Student: I want to learn what part of the target a binder has to cover here. The target is a DUF7064 domain-containing protein from Solirubrobacterales, possibly one domain of a longer sequence: MNAATPDGSVSLHAWESSALGARHRLGYVNRGGEIAVITDLRVESSLDDALVHRSLTATILDETGRETVFTAAYRAGVALPFSGLLLYENAMDATIDGAPAIAHVEHGWPQPYVEQLRR
The binder is a 90-residue minibinder, and this starting sequence is the first baseline: MEEEFEELFEDYDDDMKEVLKEILSELNELFKKPISDEQKEKLLFLKDHLKRVLFAVSILKNNDPEYKPIFNIQDEAVVKFFKKEIKRLK

Modelled complex:
Amino acid sequence: MNAATPDGSVSLHAWESSALGARHRLGYVNRGGEIAVITDLRVESSLDDALVHRSLTATILDETGRETVFTAAYRAGVALPFSGLLLYENAMDATIDGAPAIAHVEHGWPQPYVEQLRR
Amino acid sequence: MEEEFEELFEDYDDDMKEVLKEILSELNELFKKPISDEQKEKLLFLKDHLKRVLFAVSILKNNDPEYKPIFNIQDEAVVKFFKKEIKRLK
Repeated sequence: MNAATPDGSVSLHAWESSALGARHRLGYVNRGGEIAVITDLRVESSLDDALVHRSLTATILDETGRETVFTAAYRAGVALPFSGLLLYENAMDATIDGAPAIAHVEHGWPQPYVEQLRR
Repeated sequence: MEEEFEELFEDYDDDMKEVLKEILSELNELFKKPISDEQKEKLLFLKDHLKRVLFAVSILKNNDPEYKPIFNIQDEAVVKFFKKEIKRLK
């Protein structure tokens, strides 16, 4: 997840991977130039039949103890092959704590998994 | 020098390239130190994350001009984030 308010007063970047039997979370919430590292990330999403995120809600906890709520709805996107994955690079209509935001969300699926679901 | 990062850095101006090269150099130096397996795993994910962030920015620069305003804000924030995380691993 990569998002900002249009004036740049709030921006965030959040990454989660479930590789190798463990969840890894990296990222930050930036408020007025103050970087707060993410300590917890909960994502709930709605997927379509092509495994595209049609909507998502992320609850983001940072090292200052603040909670930030990110919401996003699909607007447009592309699918790109990358290193055995199918990467969706999606432009999303979003909010950060209810304020309008511009967002881009990347997510990847193993190519054989996506092909299997089509049949 | 890692060629994948060199290609990704070409999308940035000279000042930002130098900052990003310095960040990559500091990450690589941390791999040379005796670190725990847990710290090594975090470092590997942090380095992979730098590559993915730069790749995502490259895509945005080339394909979606509506994201230009986010661009400069996120570049500065990304640099601050990596510097902060590197300090924690030292």

Tutor: The covered surface is mostly strands. Its middle is greasy and aromatic, with W15, L26, Y28, I35 and V37. Polar groups lie around N2, S11 and H13, and charged E63 and R75 offer partners for salt bridges. The binder lays helices 3 and 4 across it: H49 and F45 of helix 3 meet H13, H24 and L26, while Q74, F81 and K84 of helix 4 reach the rest. No laboratory measurements stand behind any of this; structures and binding effects alike are computational predictions.

Student: Take A77F with R88N, both in helix 4. How would you classify their effect on interface affinity: enhancing, neutral or detrimental?

Tutor: Detrimental, by prediction, so the baseline stays. In the baseline, the binder's A77 rests on the target's Y28 and N30, and R88 forms a salt bridge with E63. The model can't place either new side chain reliably. Asparagine has no charge to offer E63, which may be part of the loss, but the two changes aren't separated.

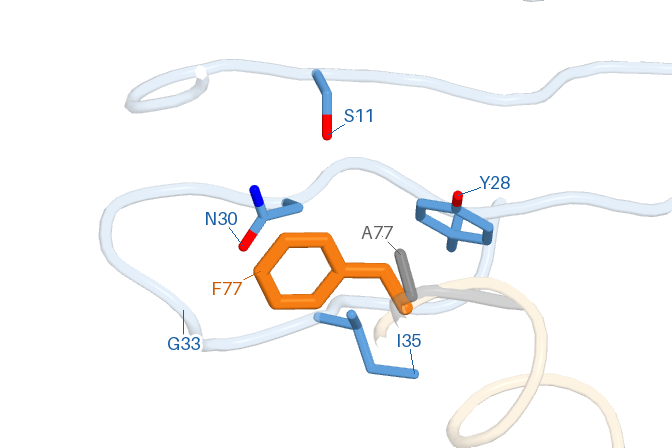
Close-up of A77F on the binder, with the old side chain in gray, the new one in orange and target residues S11, Y28, N30, G33 and I35 in blue. The close-ups each come from a single predicted structure, whose polar contacts are dashed; the text counts only contacts that most of the models share.

Student: My supervisor wants this one checked: A56T and I59P in helix 3, plus Q74S in helix 4. Is that a better binder than the baseline?

Tutor: No, it's predicted to be a much poorer one, and the baseline is kept. Q74 starts with hydrogen bonds to the target's N2, S11 and Y28 and to the backbone of L12. I59 sits against E89, and A56 only grazes H104. None of the replacements has a trustworthy placement. Serine is shorter than glutamine, so it probably can't span the same set of partners, though proline within a helix is a risk too.

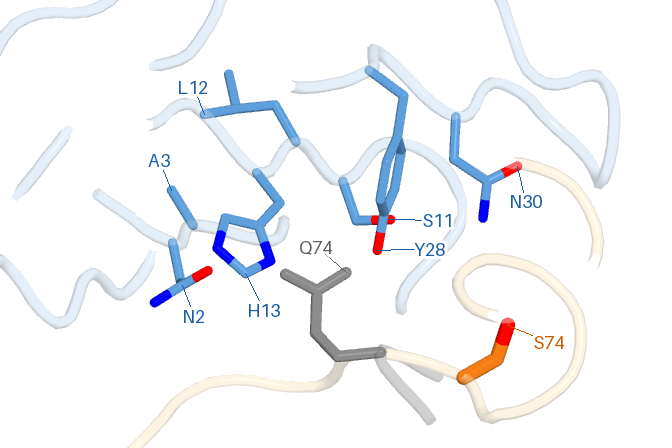
Close-up of Q74S on the binder, with target residues N2, A3, S11, L12, H13, Y28 and N30.

Student: Would I73P with A77E, both in helix 4, bind the target weaker than the baseline, or stronger?

Tutor: Much weaker, most likely, according to the prediction. The baseline doesn't move. I73 lies against the target's G8, and A77 against Y28 and N30; the model is unsure where either new residue goes. Proline tends to disturb a helix, which could explain much of the drop, but A77E may contribute as well.

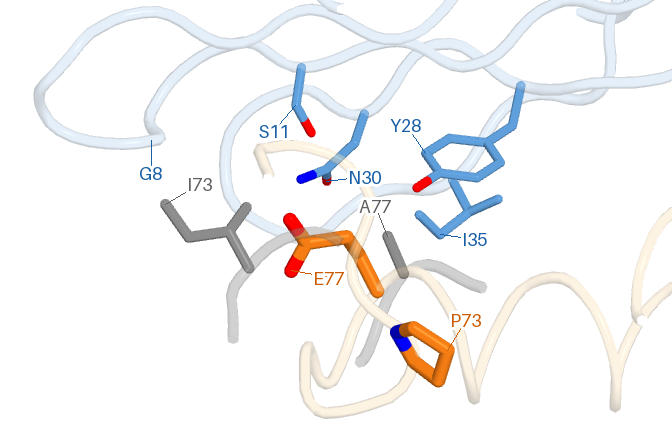
Close-up of I73P and A77E on the binder, with target residues G8, S11, Y28, N30 and I35.

Student: What's the verdict on Q74S together with F81R, again in helix 4?

Tutor: Unfavourable, with far weaker predicted binding, so neither change is carried forward. F81 covers L26, G27, Y28, I35 and V37 of the target, while Q74 holds its hydrogen bonds to N2, S11, Y28 and L12. Neither replacement is placed with confidence. A charged arginine is likely a poor substitute for phenylalanine on such a greasy patch.

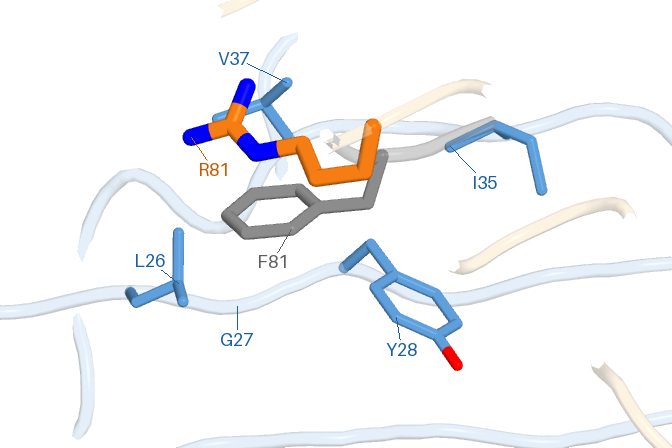
Close-up of F81R on the binder, with target residues L26, G27, Y28, I35 and V37.

Student: Now H49F and A56G in helix 3, with D64L in the loop between helices 3 and 4. Is this design a stronger binder than the baseline?

Tutor: Yes, stronger by prediction, and it becomes the new baseline. H49 had a hydrogen bond to the target's H13 and also touched W15 and L26. F49 gives up that bond, keeps all three neighbours and adds G27. L64 makes light contact with more of the target than D64 did, around A76, G77 and E89 to A91, while G56 still only grazes H104. An apolar ring probably suits W15 and L26, but the three changes share the credit.

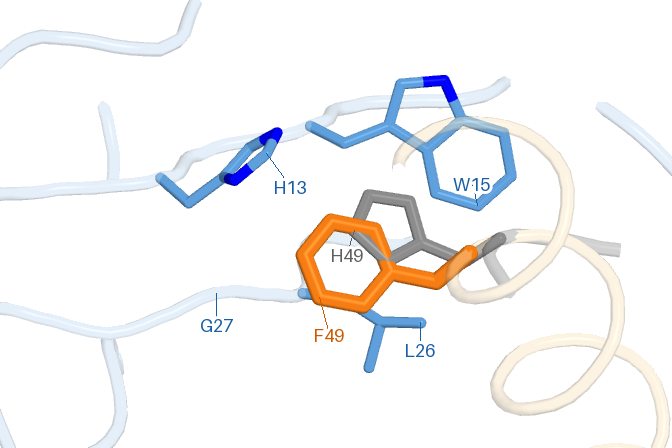
Close-up of H49F on the binder, with target residues H13, W15, L26 and G27.

Student: Here's a statement: F55T in helix 3 and F81Q in helix 4 would impair recognition of the target. True?

Tutor: True; recognition is predicted to be badly impaired, and the baseline stands. F55 rests on the target's L87, and F81 on G27, Y28, I35 and V37. The new side chains have no dependable position. Both changes replace an aromatic ring with something smaller or more polar, which likely costs greasy contact.

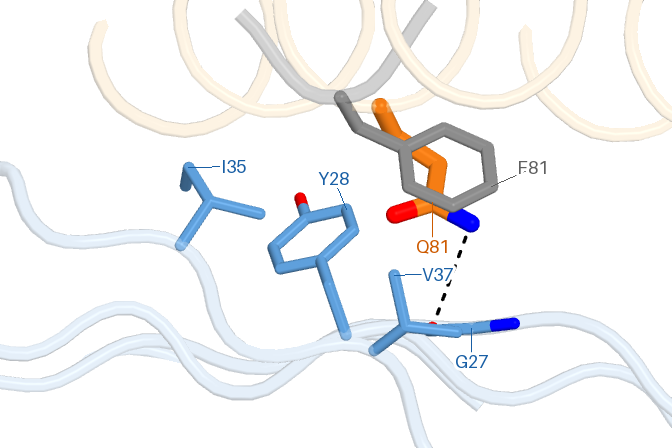
Close-up of F81Q on the binder, with target residues G27, Y28, I35 and V37.

Student: Next, F49H in helix 3, with I70K and F81Y in helix 4. Enhancing, neutral or detrimental?

Tutor: Detrimental, by prediction; the baseline is unchanged. H49 regains the hydrogen bond to the target's H13 but loses G27. K70 keeps I102 and loses N2 and A103. Y81 holds every contact F81 had and adds a hydrogen bond to the backbone of G27. So the contacts at 81 look sound, and the lysine's charge among apolar neighbours is a likelier culprit, though this isn't isolated.

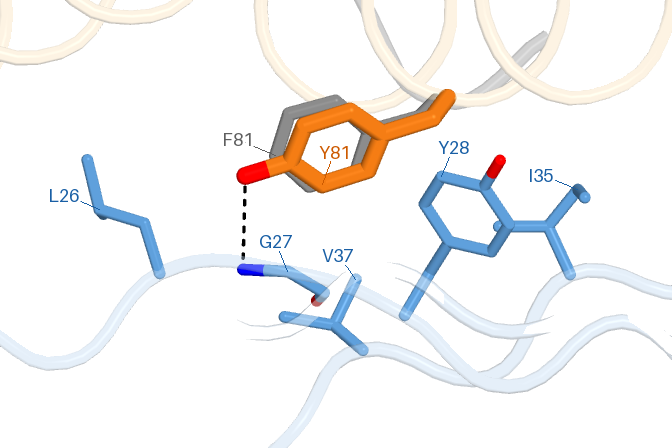
Close-up of F81Y on the binder, with target residues L26, G27, Y28, I35 and V37.

Student: I've also been asked whether L60I in helix 3 with A77T in helix 4 makes a better binder than the baseline. Does it?

Tutor: No, it's a poorer binder by prediction, and the baseline remains. That's surprising locally: I60 still touches the target's H104, and T77 keeps Y28 and N30 while gaining I35 and a hydrogen bond to Y28. Elsewhere, Q74 loses its hydrogen bond to S11, and N63 and I73 each lose a contact. Those losses may matter, but the contacts don't settle it.

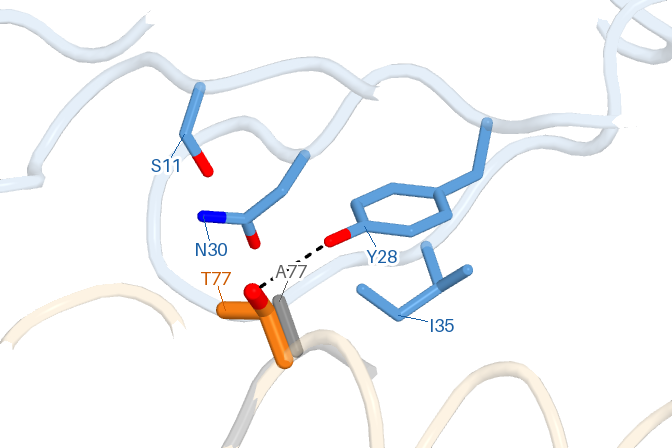
Close-up of A77T on the binder, with target residues S11, Y28, N30 and I35.

Student: Would A77P with F81Y, both in helix 4, bind weaker than the baseline, or stronger?

Tutor: Stronger, most likely, in the model's view, so both changes enter the baseline. P77 keeps A77's neighbours, Y28 and N30 of the target. Y81 keeps G27, Y28, I35 and V37, and its side chain gains a hydrogen bond to the backbone of G27. That added bond is a plausible reason, but the pair was tried together. Proline inside a helix is normally a risk, so P77 deserves some caution.

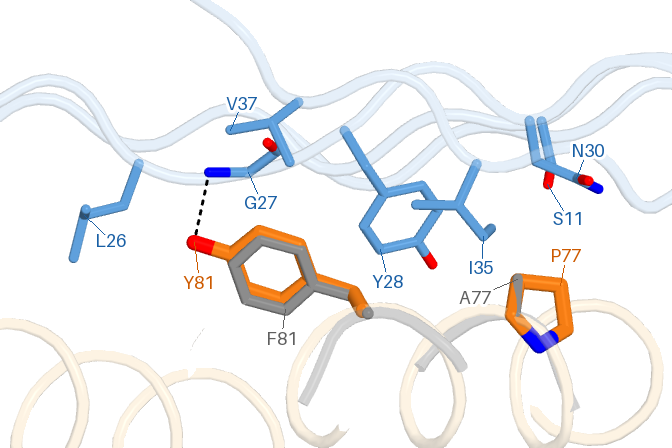
Close-up of A77P and F81Y on the binder, with target residues S11, L26, G27, Y28, N30, I35 and V37.

Student: What's the verdict on L64H in the loop plus Y81W in helix 4?

Tutor: Unfavourable, with weaker predicted binding; the baseline holds. W81 keeps the hydrogen bond to the target's G27 backbone and gains L26, but loses V37. H64 sits more firmly on A76 and A91. Elsewhere, R52 lets go of W15 and Q74 of H13. The larger tryptophan may fit less well, but the contacts alone don't explain the result.

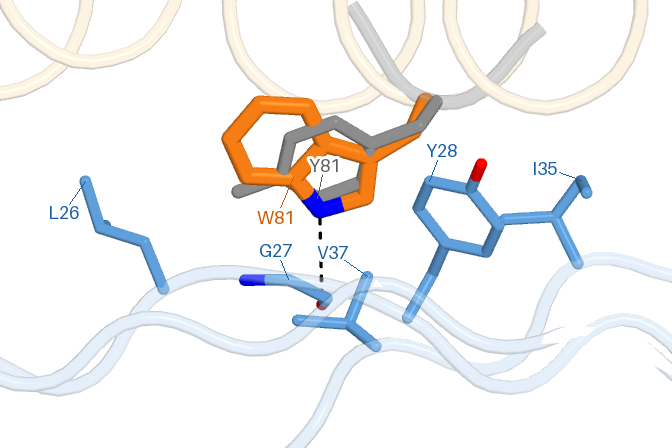
Close-up of Y81W on the binder, with target residues L26, G27, Y28, I35 and V37.

Student: Is the design with E41M in helix 3 and Q74L in helix 4 a stronger binder than the baseline?

Tutor: No, weaker by prediction, so the baseline stays. E41 had a hydrogen bond to the target's H24; M41 touches L20 instead. Q74 had hydrogen bonds to N2, S11 and Y28 and to the backbone of A3 and L12, and L74 keeps only a contact with N2. Leucine's side chain can't hydrogen-bond, which probably hurts here, though E41M may add to the loss.

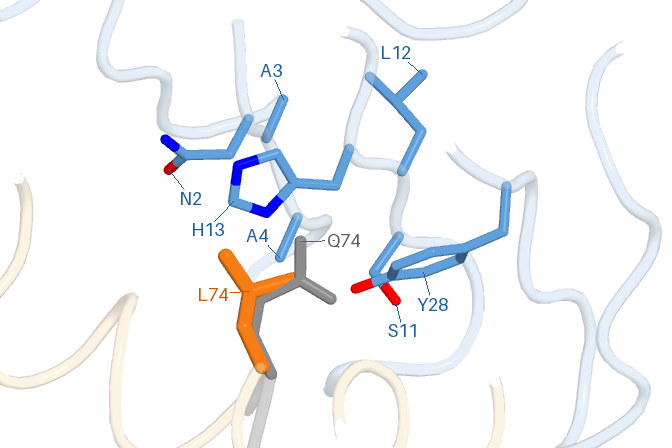
Close-up of Q74L on the binder, with target residues N2, A3, A4, S11, L12, H13 and Y28.

Student: Another statement: F45A with L60F, both in helix 3, would impair recognition. True?

Tutor: Not true; recognition is predicted to stay about steady. With no gain, the baseline is kept. F45 touches the target's W15, S17, A19 and H24, while A45 reaches only H24. F60 keeps H104 and adds A91. The larger ring at 60 may make up for the smaller side chain at 45, but the pair can't show that.

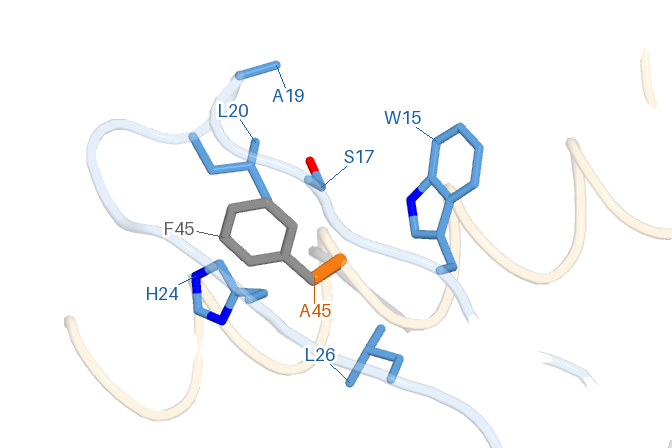
Close-up of F45A on the binder, with target residues W15, S17, A19, L20, H24 and L26.

Student: Classify I59H in helix 3 with R88S in helix 4: enhancing, neutral or detrimental?

Tutor: Detrimental, by prediction, and the baseline is untouched. I59 touches the target's L80 and E89; H59 keeps only L80. R88's salt bridge with E63 disappears, and S88 finds no lasting partner. Serine carries no charge, so losing that bridge is a reasonable suspect, alongside the change at 59.

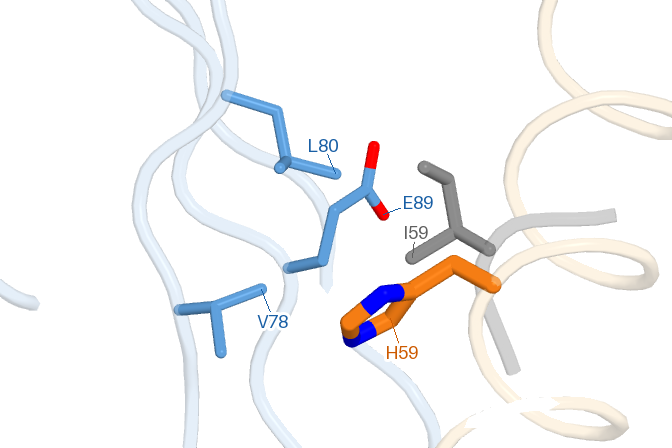
Close-up of I59H on the binder, with target residues V78, L80 and E89.

Student: Is the version with Y67I and I70W, both in helix 4, a better binder than the baseline? I have to report back on it.

Tutor: No, they're predicted to be on par, so the baseline stays. I67 keeps the target's A91 and I102 but loses R75, including a hydrogen bond. W70 keeps I102 and reaches T5 and P6 as well. The tryptophan's extra size may offset what is lost at 67.

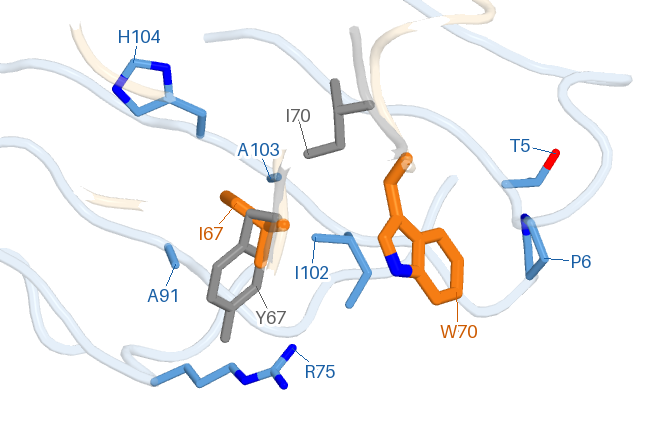
Close-up of Y67I and I70W on the binder, with target residues T5, P6, R75, A91, I102, A103 and H104.

Student: Would L60Q in helix 3 with Q74K in helix 4 bind weaker than the baseline, or stronger?

Tutor: Weaker, most likely, as modelled; the baseline remains. Q60 stays on the target's H104 and even gains a hydrogen bond to it. K74, however, has no stable contact, so the whole network to N2, A3, S11, L12 and Y28 is gone. That loss is the likelier cause.

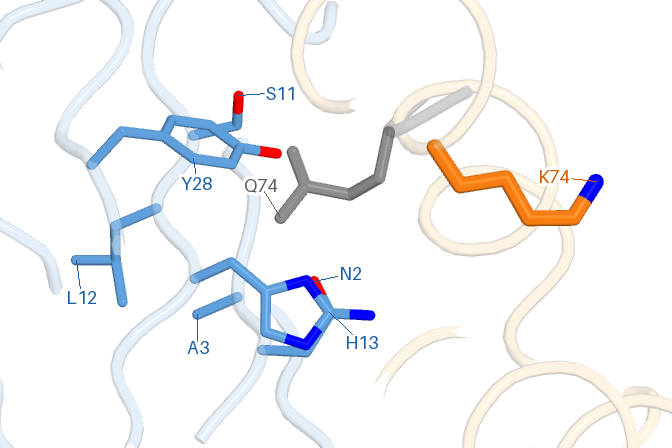
Close-up of Q74K on the binder, with target residues N2, A3, S11, L12, H13 and Y28.

Student: What's the verdict on I73V with Q74F, neighbours in helix 4?

Tutor: Unfavourable, with weaker predicted binding, and the baseline is kept. F74 still lies against the target's N2, A3, A4 and H13, but makes none of Q74's hydrogen bonds. V73 trades A4 and P6 for G8. Greasy contact probably doesn't repay the lost polar network, though I73V could also contribute.

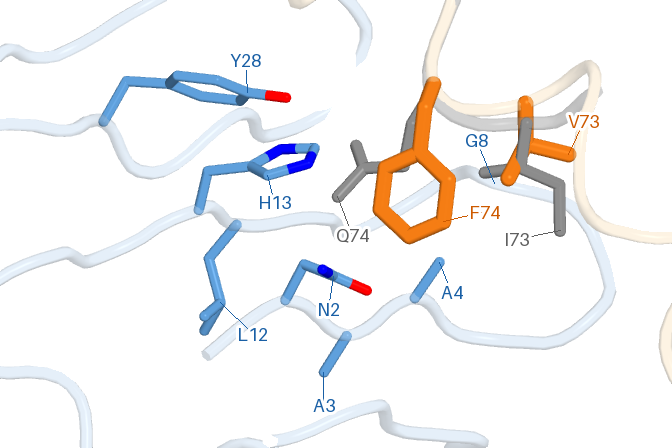
Close-up of I73V and Q74F on the binder, with target residues N2, A3, A4, G8, L12, H13 and Y28.

Student: Is the design with L64H in the loop, plus Y81H and R88K in helix 4, a stronger binder than the baseline?

Tutor: No, weaker by prediction, so nothing is carried forward. H81 keeps the hydrogen bond to the target's G27 backbone but loses I35 and V37. K88 preserves the salt bridge with E63, and H64 touches A76, G77 and A91. Histidine is smaller than tyrosine and probably covers the greasy patch less well.

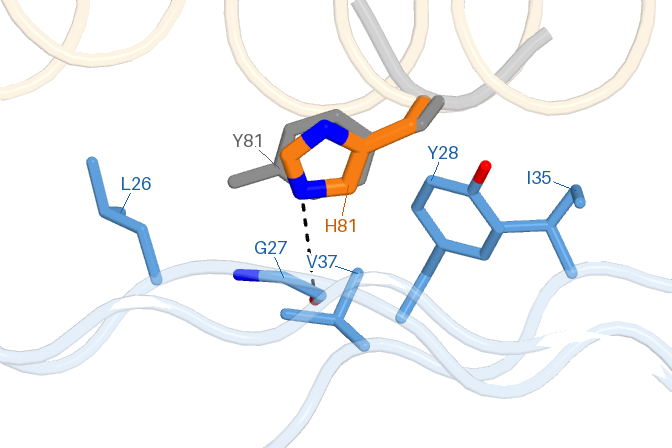
Close-up of Y81H on the binder, with target residues L26, G27, Y28, I35 and V37.

Student: One more statement: F45L with D48L, both in helix 3, would impair recognition. True?

Tutor: Not true; recognition is predicted to improve, and the pair joins the baseline. L45 keeps the target's H24 and exchanges W15, S17 and A19 for L20 and L26. L48 touches W15, as D48 did, and nearby L44 gains L20. E41 loses its hydrogen bond to H24. An apolar leucine likely suits W15 better than a charged aspartate, but the pair doesn't divide the credit.

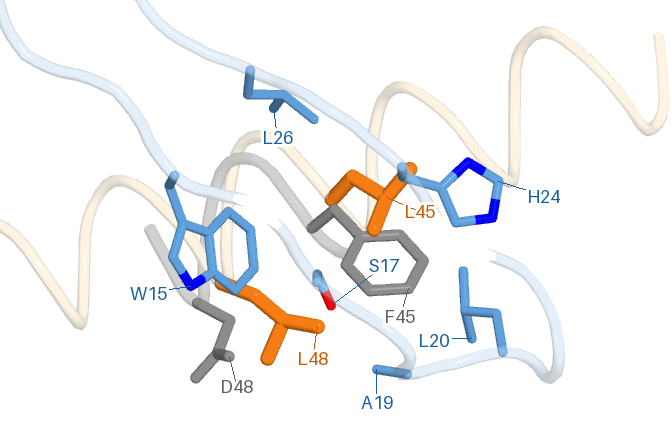
Close-up of F45L and D48L on the binder, with target residues W15, S17, A19, L20, H24 and L26.

Student: That was the last design, so which is the best overall?

Tutor: The current baseline, carrying H49F, A56G, D64L, A77P, F81Y, F45L and D48L. It is predicted to bind far better than the starting design: MEEEFEELFEDYDDDMKEVLKEILSELNELFKKPISDEQKEKLLLLKLFLKRVLFGVSILKNNLPEYKPIFNIQDEPVVKYFKKEIKRLK

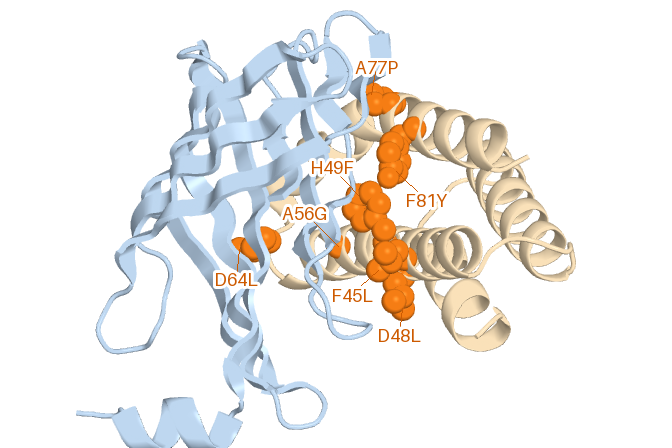
The whole complex, with the target in pale blue, the binder in pale orange and the side chains that differ from the start as orange spheres.

Student: What does this target want from a binder, then?

Tutor: The predictions favor a greasy helix 3 facing W15, L20, H24 and L26 of the target, with leucine at 45 and 48 and phenylalanine at 49. In helix 4, they favor glutamine at 74: serine, leucine, lysine and phenylalanine all appear in losing designs, and its hydrogen bonds to N2, A3, S11, L12 and Y28 are hard to replace. At 81 they favor an aromatic ring that also hydrogen-bonds to G27. Tyrosine does both, whereas arginine and glutamine appear in the heaviest losses, and tryptophan and histidine also lose.

Student: And the edges?

Tutor: Keep arginine at 88 facing E63. Asparagine and serine appear in losing designs, and so does lysine, despite its salt bridge. Leave 77 compact: proline is in a winning pair, while phenylalanine, glutamate and threonine are in losing designs. Avoid proline at 59 or 73, and lysine at 70. Positions 60, 67 and 70 may tolerate some large apolar side chains, since L60F and Y67I with I70W sit in designs that come out level. Nearly all these changes were tried in company, so treat each lesson as a lead, not a proof.